# Changing a nanobody against an HPr family phosphocarrier protein

The target is an HPr family phosphocarrier protein from Lachnospiraceae.

Target sequence: MKNMNIYLNTPEDAINFVSTVSKVPYEADLSYGHCMVDAKSILGVLGMAVRKKAKLTIYGEKNMDEVAKELKRYAA

Starting nanobody, numbered sequentially: DVQLQESGGGLVQAGGSLRLSCAASGSILEGHIVGWWRQAPGKEREFVARIYNLIDTKLADSVKGRFTISIDSAENTLALQMNRLKPEDTAVYYCFAFGDDDYWGQGTQVTVSS

Predicted complex (target, then binder):
Amino acid sequence: MKNMNIYLNTPEDAINFVSTVSKVPYEADLSYGHCMVDAKSILGVLGMAVRKKAKLTIYGEKNMDEVAKELKRYAA
Amino acid sequence: DVQLQESGGGLVQAGGSLRLSCAASGSILEGHIVGWWRQAPGKEREFVARIYNLIDTKLADSVKGRFTISIDSAENTLALQMNRLKPEDTAVYYCFAFGDDDYWGQGTQVTVSS
Repeated sequence: MKNMNIYLNTPEDAINFVSTVSKVPYEADLSYGHCMVDAKSILGVLGMAVRKKAKLTIYGEKNMDEVAKELKRYAA
Repeated sequence: DVQLQESGGGLVQAGGSLRLSCAASGSILEGHIVGWWRQAPGKEREFVARIYNLIDTKLADSVKGRFTISIDSAENTLALQMNRLKPEDTAVYYCFAFGDDDYWGQGTQVTVSS
């Protein structure tokens, strides 16, 4: 189980973020306040998370090193 | 602050059913992702299911169609209904609640015999 805070400044960041998260073989959620969307859903992420500090939750730990490195650019 | 206590584990024959419960001592229905992990001997922990806002559920592919996750708001408990159990479902099952703070239960053993 892996949690991190993220910030997506532009819609392009959101698109790239979803592409990156979609590489993991685990389910993933993106939450802000009381709202939650599938972190692999571009429409959900665009609708909820642009210019917000959101929490990414990934339901797995194995083989995460490369994706975790790519996700650091979005770390808040 | 929040304490999580699992119950309902045990020994069951393949094809059988069990219902796990997780009692919470605090409010877990607001702002928490609540669910279940499991760990089989010699394996990494594996995600089983989670529920958010009483209705938004996700289940691992290995249990879809067999397991159902729910919250009983009146009893402030999380439940996992496990049907058509297989020996591969043998594990210690842990409930969790993730939010501002993260909480874990102590685990309950489920053993499925062939």

All structures and binding effects here, however plausible, are computed rather than measured.

## Gly99Arg

Gly99Arg, in the binder's CDR3, is predicted to bind better than the starting design and becomes the reference for comparison. Both residues make a backbone hydrogen bond to target Lys55, and binder Arg45 loses a salt bridge to target Glu61, so the contacts do not readily explain the gain. Replacing flexible glycine may steady the loop.

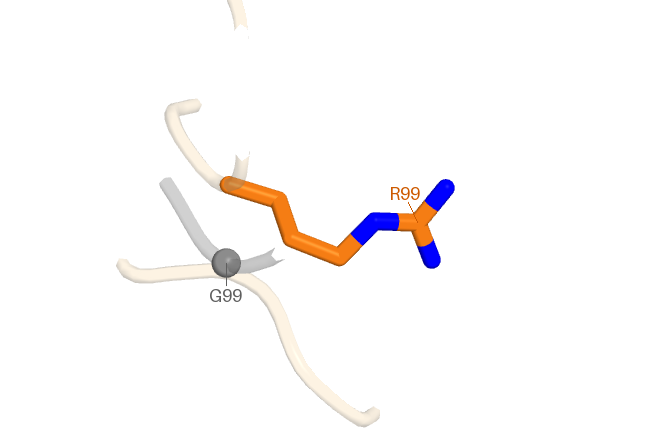
Gly99Arg, with the old side chain gray and the new orange; target residues, blue in other close-ups, are too distant to appear. Throughout, dashed lines are the polar contacts of just the one model drawn; the text counts only contacts that most of the models share.

## Asp56Asn, Asp100Glu and Asp101Glu

With Asp56Asn in CDR2 and Asp100Glu and Asp101Glu in CDR3, predicted binding is improved. Asp56 only grazes target Met36, whereas Asn56 hydrogen-bonds to its backbone. The longer Glu100 forms a salt bridge with target Lys55, while position 101 still has no lasting contact. All three changes are kept, though none can be credited alone.

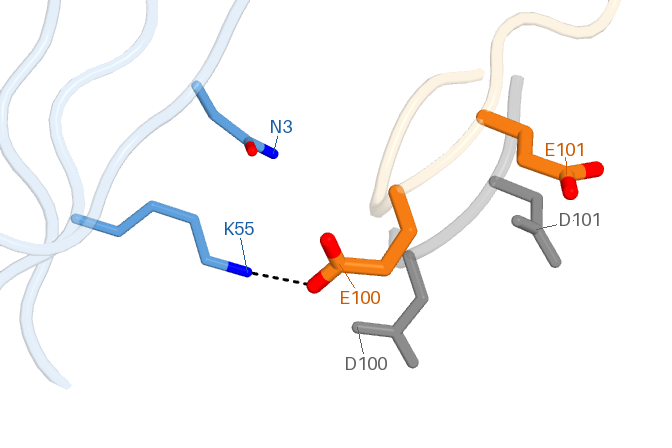
Asp100Glu and Asp101Glu with target Asn3 and Lys55.

## Asn53Leu and Asn56Thr

Pairing Asn53Leu with Asn56Thr in CDR2 greatly underperforms the reference in silico. In the reference, Asn53 hydrogen-bonds to target His34, and Asn56 to the backbone of target Met36. Leucine's side chain cannot hydrogen-bond and threonine is shorter, but the mutant cannot be placed reliably, so the cause is uncertain.

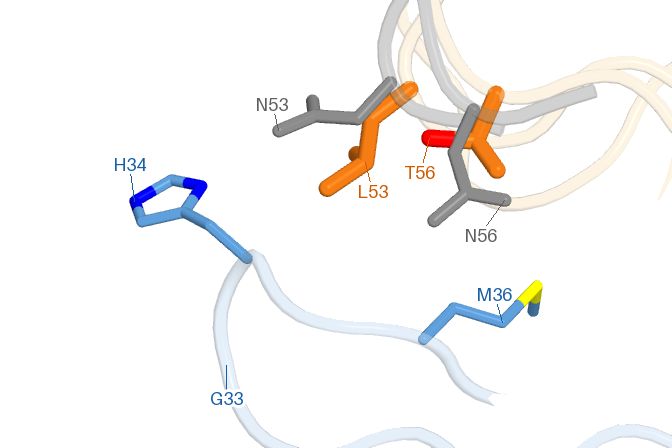
Asn53Leu and Asn56Thr with target Gly33, His34 and Met36.

## Asn56Tyr, Phe96Leu and Phe98Tyr

The predicted effect of Asn56Tyr with the CDR3 changes Phe96Leu and Phe98Tyr is negative. Tyr56 lies against target Cys35 and Met36 but lacks asparagine's backbone bond. Leu96 and Tyr98 still meet target Met1, and Tyr98 hydrogen-bonds to target Asn3. These new contacts may not repay the lost bond or the lost ring at 96.

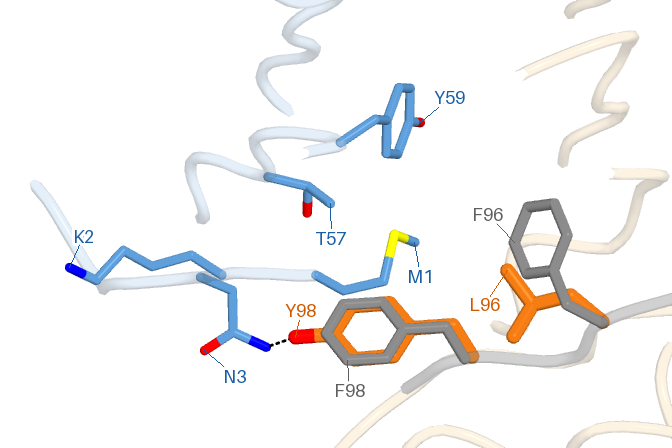
Phe96Leu and Phe98Tyr near target Met1, Asn3, Thr57 and Tyr59.

## Ile33Phe, Lys58Ile and Phe98His

The mutant carrying Ile33Phe, Lys58Ile and Phe98His, one change per CDR, is predicted to bind far worse and yields no dependable complex. In the reference, Lys58 forms salt bridges with target Glu27, Asp29 and Asp38. Isoleucine cannot complement this acidic patch, although the other changes may matter as much.

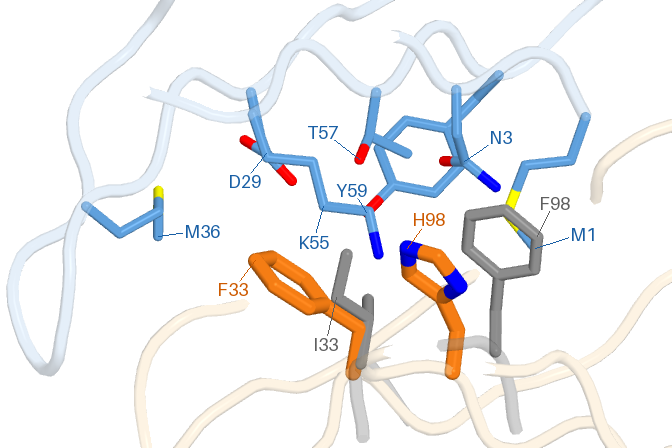
Ile33Phe and Phe98His near target Met1, Asn3, Met36, Thr57 and Tyr59.

## Phe98Asn

Phe98Asn outperforms the reference in silico and is carried forward. Phenylalanine rests against target Met1, Asn3 and Thr57. Asparagine keeps the Met1 contact and hydrogen-bonds to target Lys55, which loses its salt bridge to binder Glu100. A small polar side chain seems to suit this largely polar strand surface.

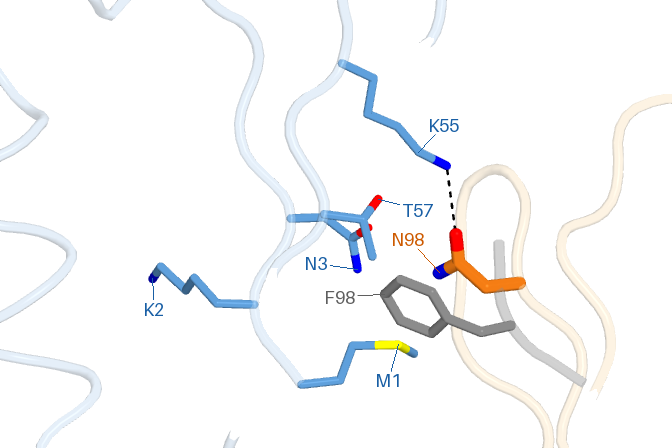
Phe98Asn near target Met1, Asn3, Lys55 and Thr57.

## Asn56Arg

Predicted binding is sharply reduced by Asn56Arg. Asparagine's hydrogen bond to the backbone of target Met36 gives way to a glancing contact. Arginine can donate hydrogen bonds too, but is probably too long to do so here.

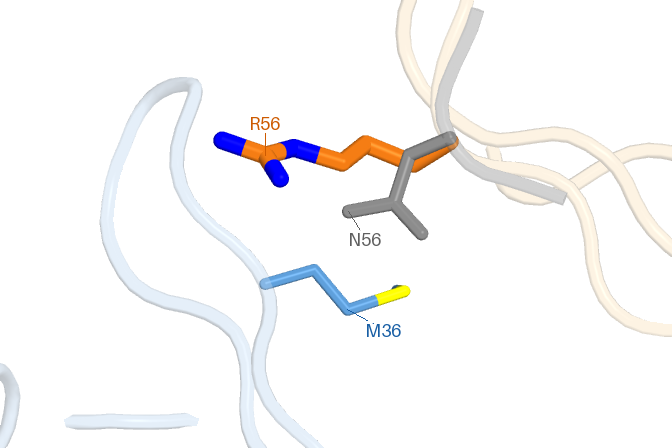
Asn56Arg beside target Met36.

## Asn53Phe, Asn56Ala and Lys58Phe

Together, Asn53Phe, Asn56Ala and Lys58Phe have a strongly negative predicted effect. No reliable binding arrangement emerges. The replaced CDR2 residues bond to target His34, Met36 and the acidic patch, and nonpolar side chains presumably cannot sustain that network.

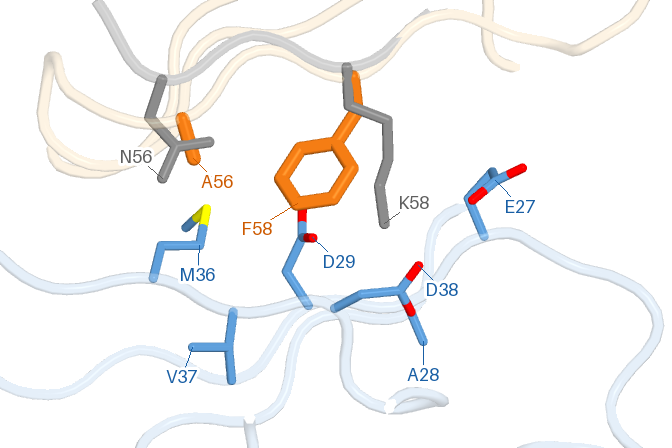
Asn56Ala and Lys58Phe, overlaid on the reference pose, near target Glu27, Asp29, Met36 and Asp38.

## Arg99Tyr

Arg99Tyr underperforms in silico. The backbone hydrogen bond to target Lys55 disappears, and tyrosine only brushes that residue. A side chain can influence a backbone contact indirectly, here perhaps by altering how CDR3 sits.

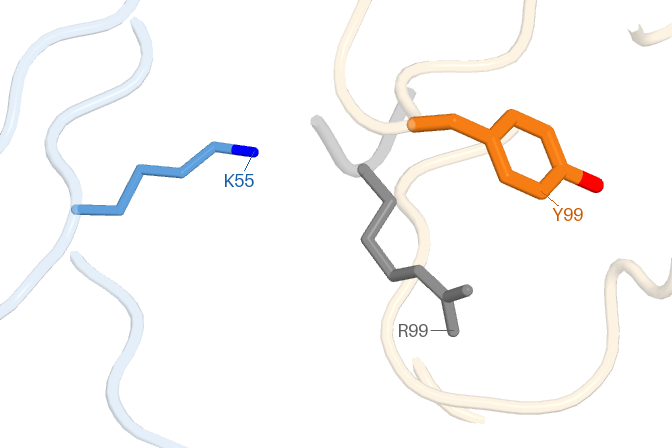
Arg99Tyr beside target Lys55.

## Asn98Pro

Asn98Pro is predicted to bind much worse. Proline retains the contact with target Met1 but loses the hydrogen bond to target Lys55. That loss, along with the constraint proline places on the backbone, is a likely explanation.

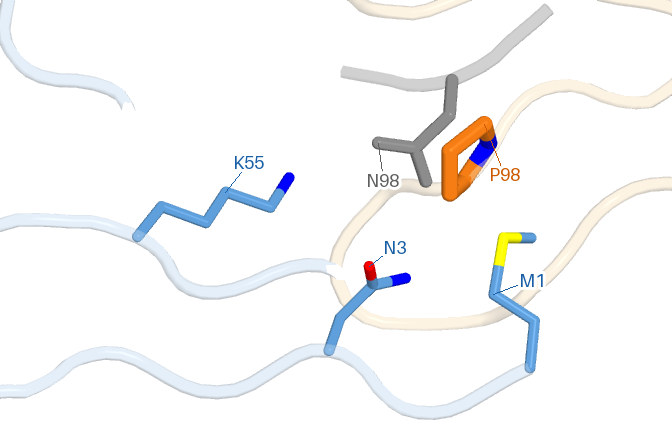
Asn98Pro with target Met1, Asn3 and Lys55.

## Phe96Tyr and Asn98Arg

With Phe96Tyr and Asn98Arg, predicted binding is greatly reduced. Tyr96 adds contact with target Tyr59 and Arg98 hydrogen-bonds to target Thr57, but arginine also puts a positive charge beside target Lys55, asparagine's former partner. The binder shifts, and its framework Trp37 leaves target Met1 and Gly60. Repulsion may contribute, though neither change is tested alone.

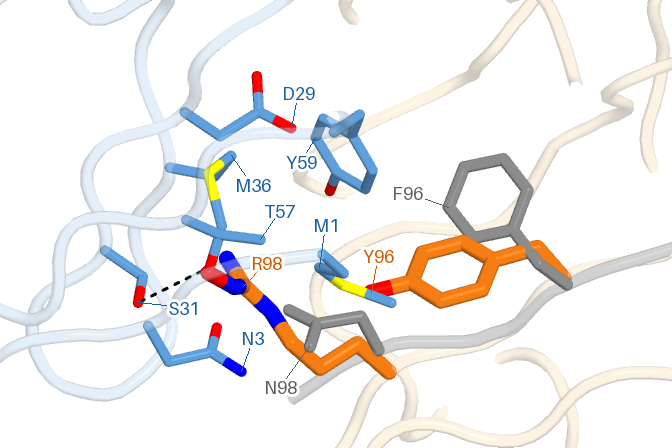
Phe96Tyr and Asn98Arg near target Met1, Thr57 and Tyr59, with the reference overlaid on the new pose.

## Ile33Phe

On its own, Ile33Phe in CDR1 underperforms by a wide margin in silico. Isoleucine fits against target Met36 and Thr57, whereas the mutant has no trustworthy placement. The ring may be too bulky for this space, which could also have hurt the earlier mutant containing it.

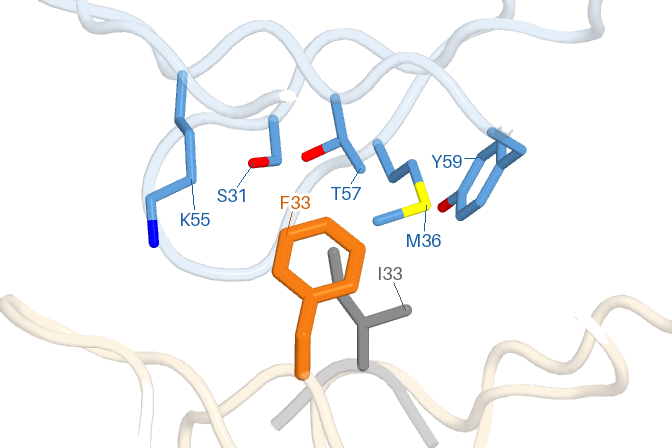
Ile33Phe near target Ser31, Met36, Thr57 and Tyr59.

## Ile55Val and Asp102Thr

The predicted effect of Ile55Val in CDR2 with Asp102Thr in CDR3 is positive, and both join the reference. Position 55 has no persistent target contact before or after, and position 102 only skims the target near Met1. Binder Asn98 gains a hydrogen bond to target Asn3, so the benefit may be indirect.

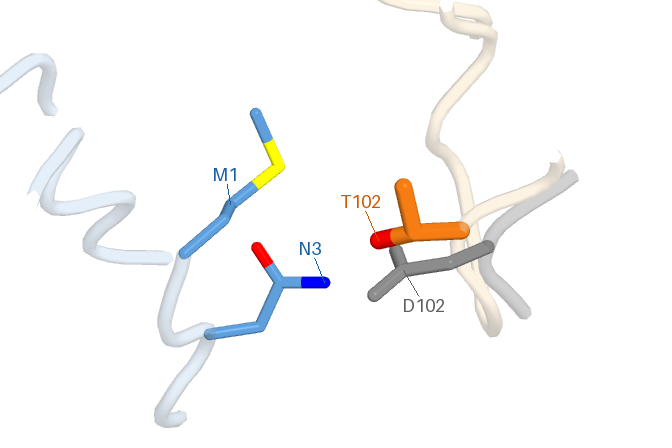
Asp102Thr with target Met1 and Asn3.

## Phe96Ile

Phe96Ile is predicted to bind far worse. Phenylalanine presses against target Met1, which isoleucine scarcely reaches, and binder Ile33, Trp37 and Lys58 also lose some packing. Aromatic rings often pair well with methionine, and a smaller, branched side chain appears a poor substitute.

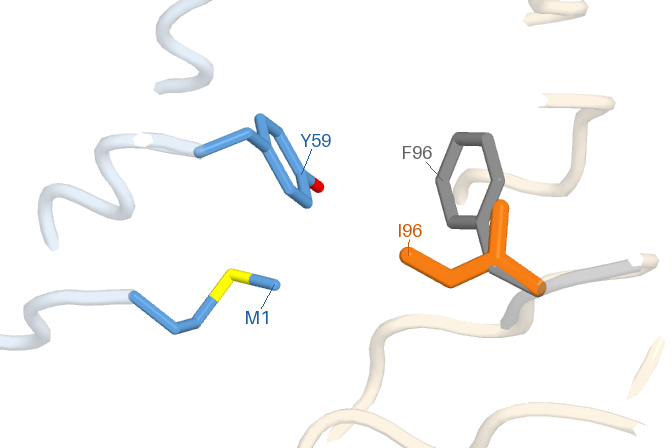
Phe96Ile with target Met1 and Tyr59, the reference overlaid on the new pose.

## Lys58Arg and Arg99Pro

Combining Lys58Arg with Arg99Pro strongly reduces predicted binding. Yet Arg58 keeps the salt bridges to the target's acidic patch, and Pro99 keeps the backbone bond to target Lys55. Apart from binder Trp37 parting from target Gly60, the contacts offer little explanation.

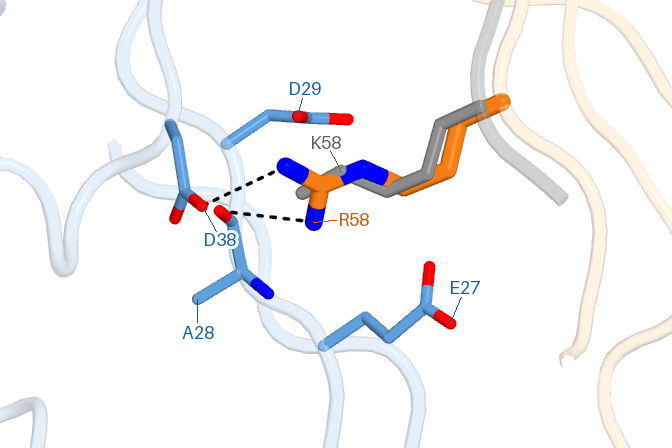
Lys58Arg with target Glu27, Ala28, Asp29 and Asp38.

## Asn56His and Arg99Tyr

The mutant with Asn56His and Arg99Tyr underperforms in silico. Position 56 still touches target Met36, but its hydrogen bond moves to the backbone of target His34. Tyr99 this time retains the backbone bond to target Lys55. Binder Lys58 loses its links to target Ala28 and Asp38, suggesting a disturbed CDR2, although Arg99Tyr was already unfavorable alone.

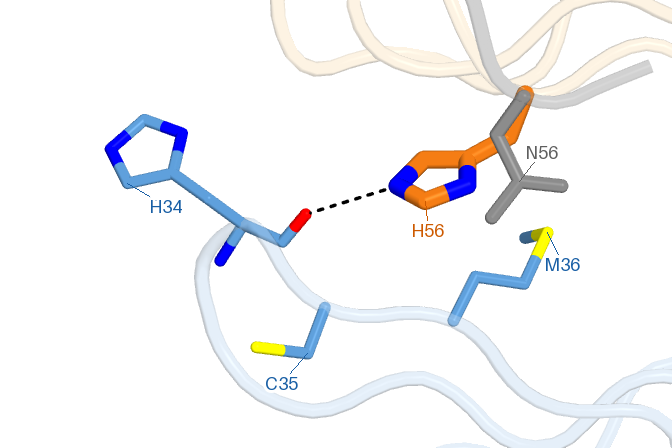
Asn56His with target His34, Cys35 and Met36.

## Arg50Gln

Arg50Gln, in CDR2, has a large negative predicted effect. Arginine forms a salt bridge with target Asp29 and lies against target Met36 and Tyr59. The mutant gives no convincing complex, plausibly because glutamine lacks both the charge and the reach.

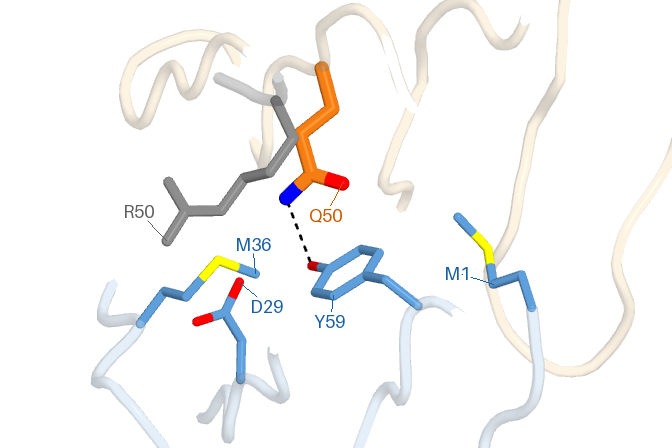
Arg50Gln with target Met1, Asp29, Met36 and Tyr59.

## The final design

The best design carries Ile55Val, Asp56Asn, Phe98Asn, Gly99Arg, Asp100Glu, Asp101Glu and Asp102Thr. It is predicted to bind far better than the starting nanobody, and its interface is modelled with confidence.

Final sequence: DVQLQESGGGLVQAGGSLRLSCAASGSILEGHIVGWWRQAPGKEREFVARIYNLVNTKLADSVKGRFTISIDSAENTLALQMNRLKPEDTAVYYCFANREETYWGQGTQVTVSS

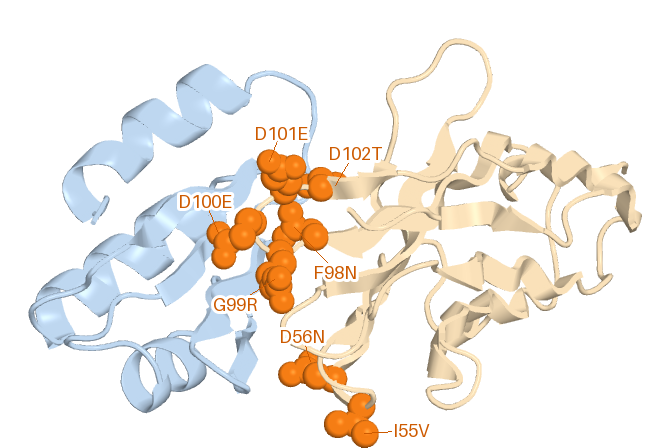
The final complex, with the target pale blue, the binder pale orange and the changed side chains as orange spheres.

## What this target wants from a binder

The predictions favor a CDR2 that matches the target's charges and available backbone. Positive Arg50 and Lys58 meet the patch formed by target Glu27, Asp29 and Asp38, while short, neutral Asn53 and Asn56 hydrogen-bond to the backbone of target His34 and Met36.

For packing, they favor compact Ile33 against target Met36, Thr57 and Tyr59, and aromatic Phe96 against target Met1. Binder Trp37, Phe47 and Tyr52 add further packing, but are never varied. Near target Asn3 and Lys55, the preference is for small, polar Asn98, followed by Arg99.

The predictions argue against extra bulk at binder positions 33 and 56, losing the charge at 50 or the ring at 96, proline at 98 and tyrosine at 99. Nonpolar residues at 53 and 58 and a positive side chain at 98 also look unfavorable, though that evidence comes only from combined changes.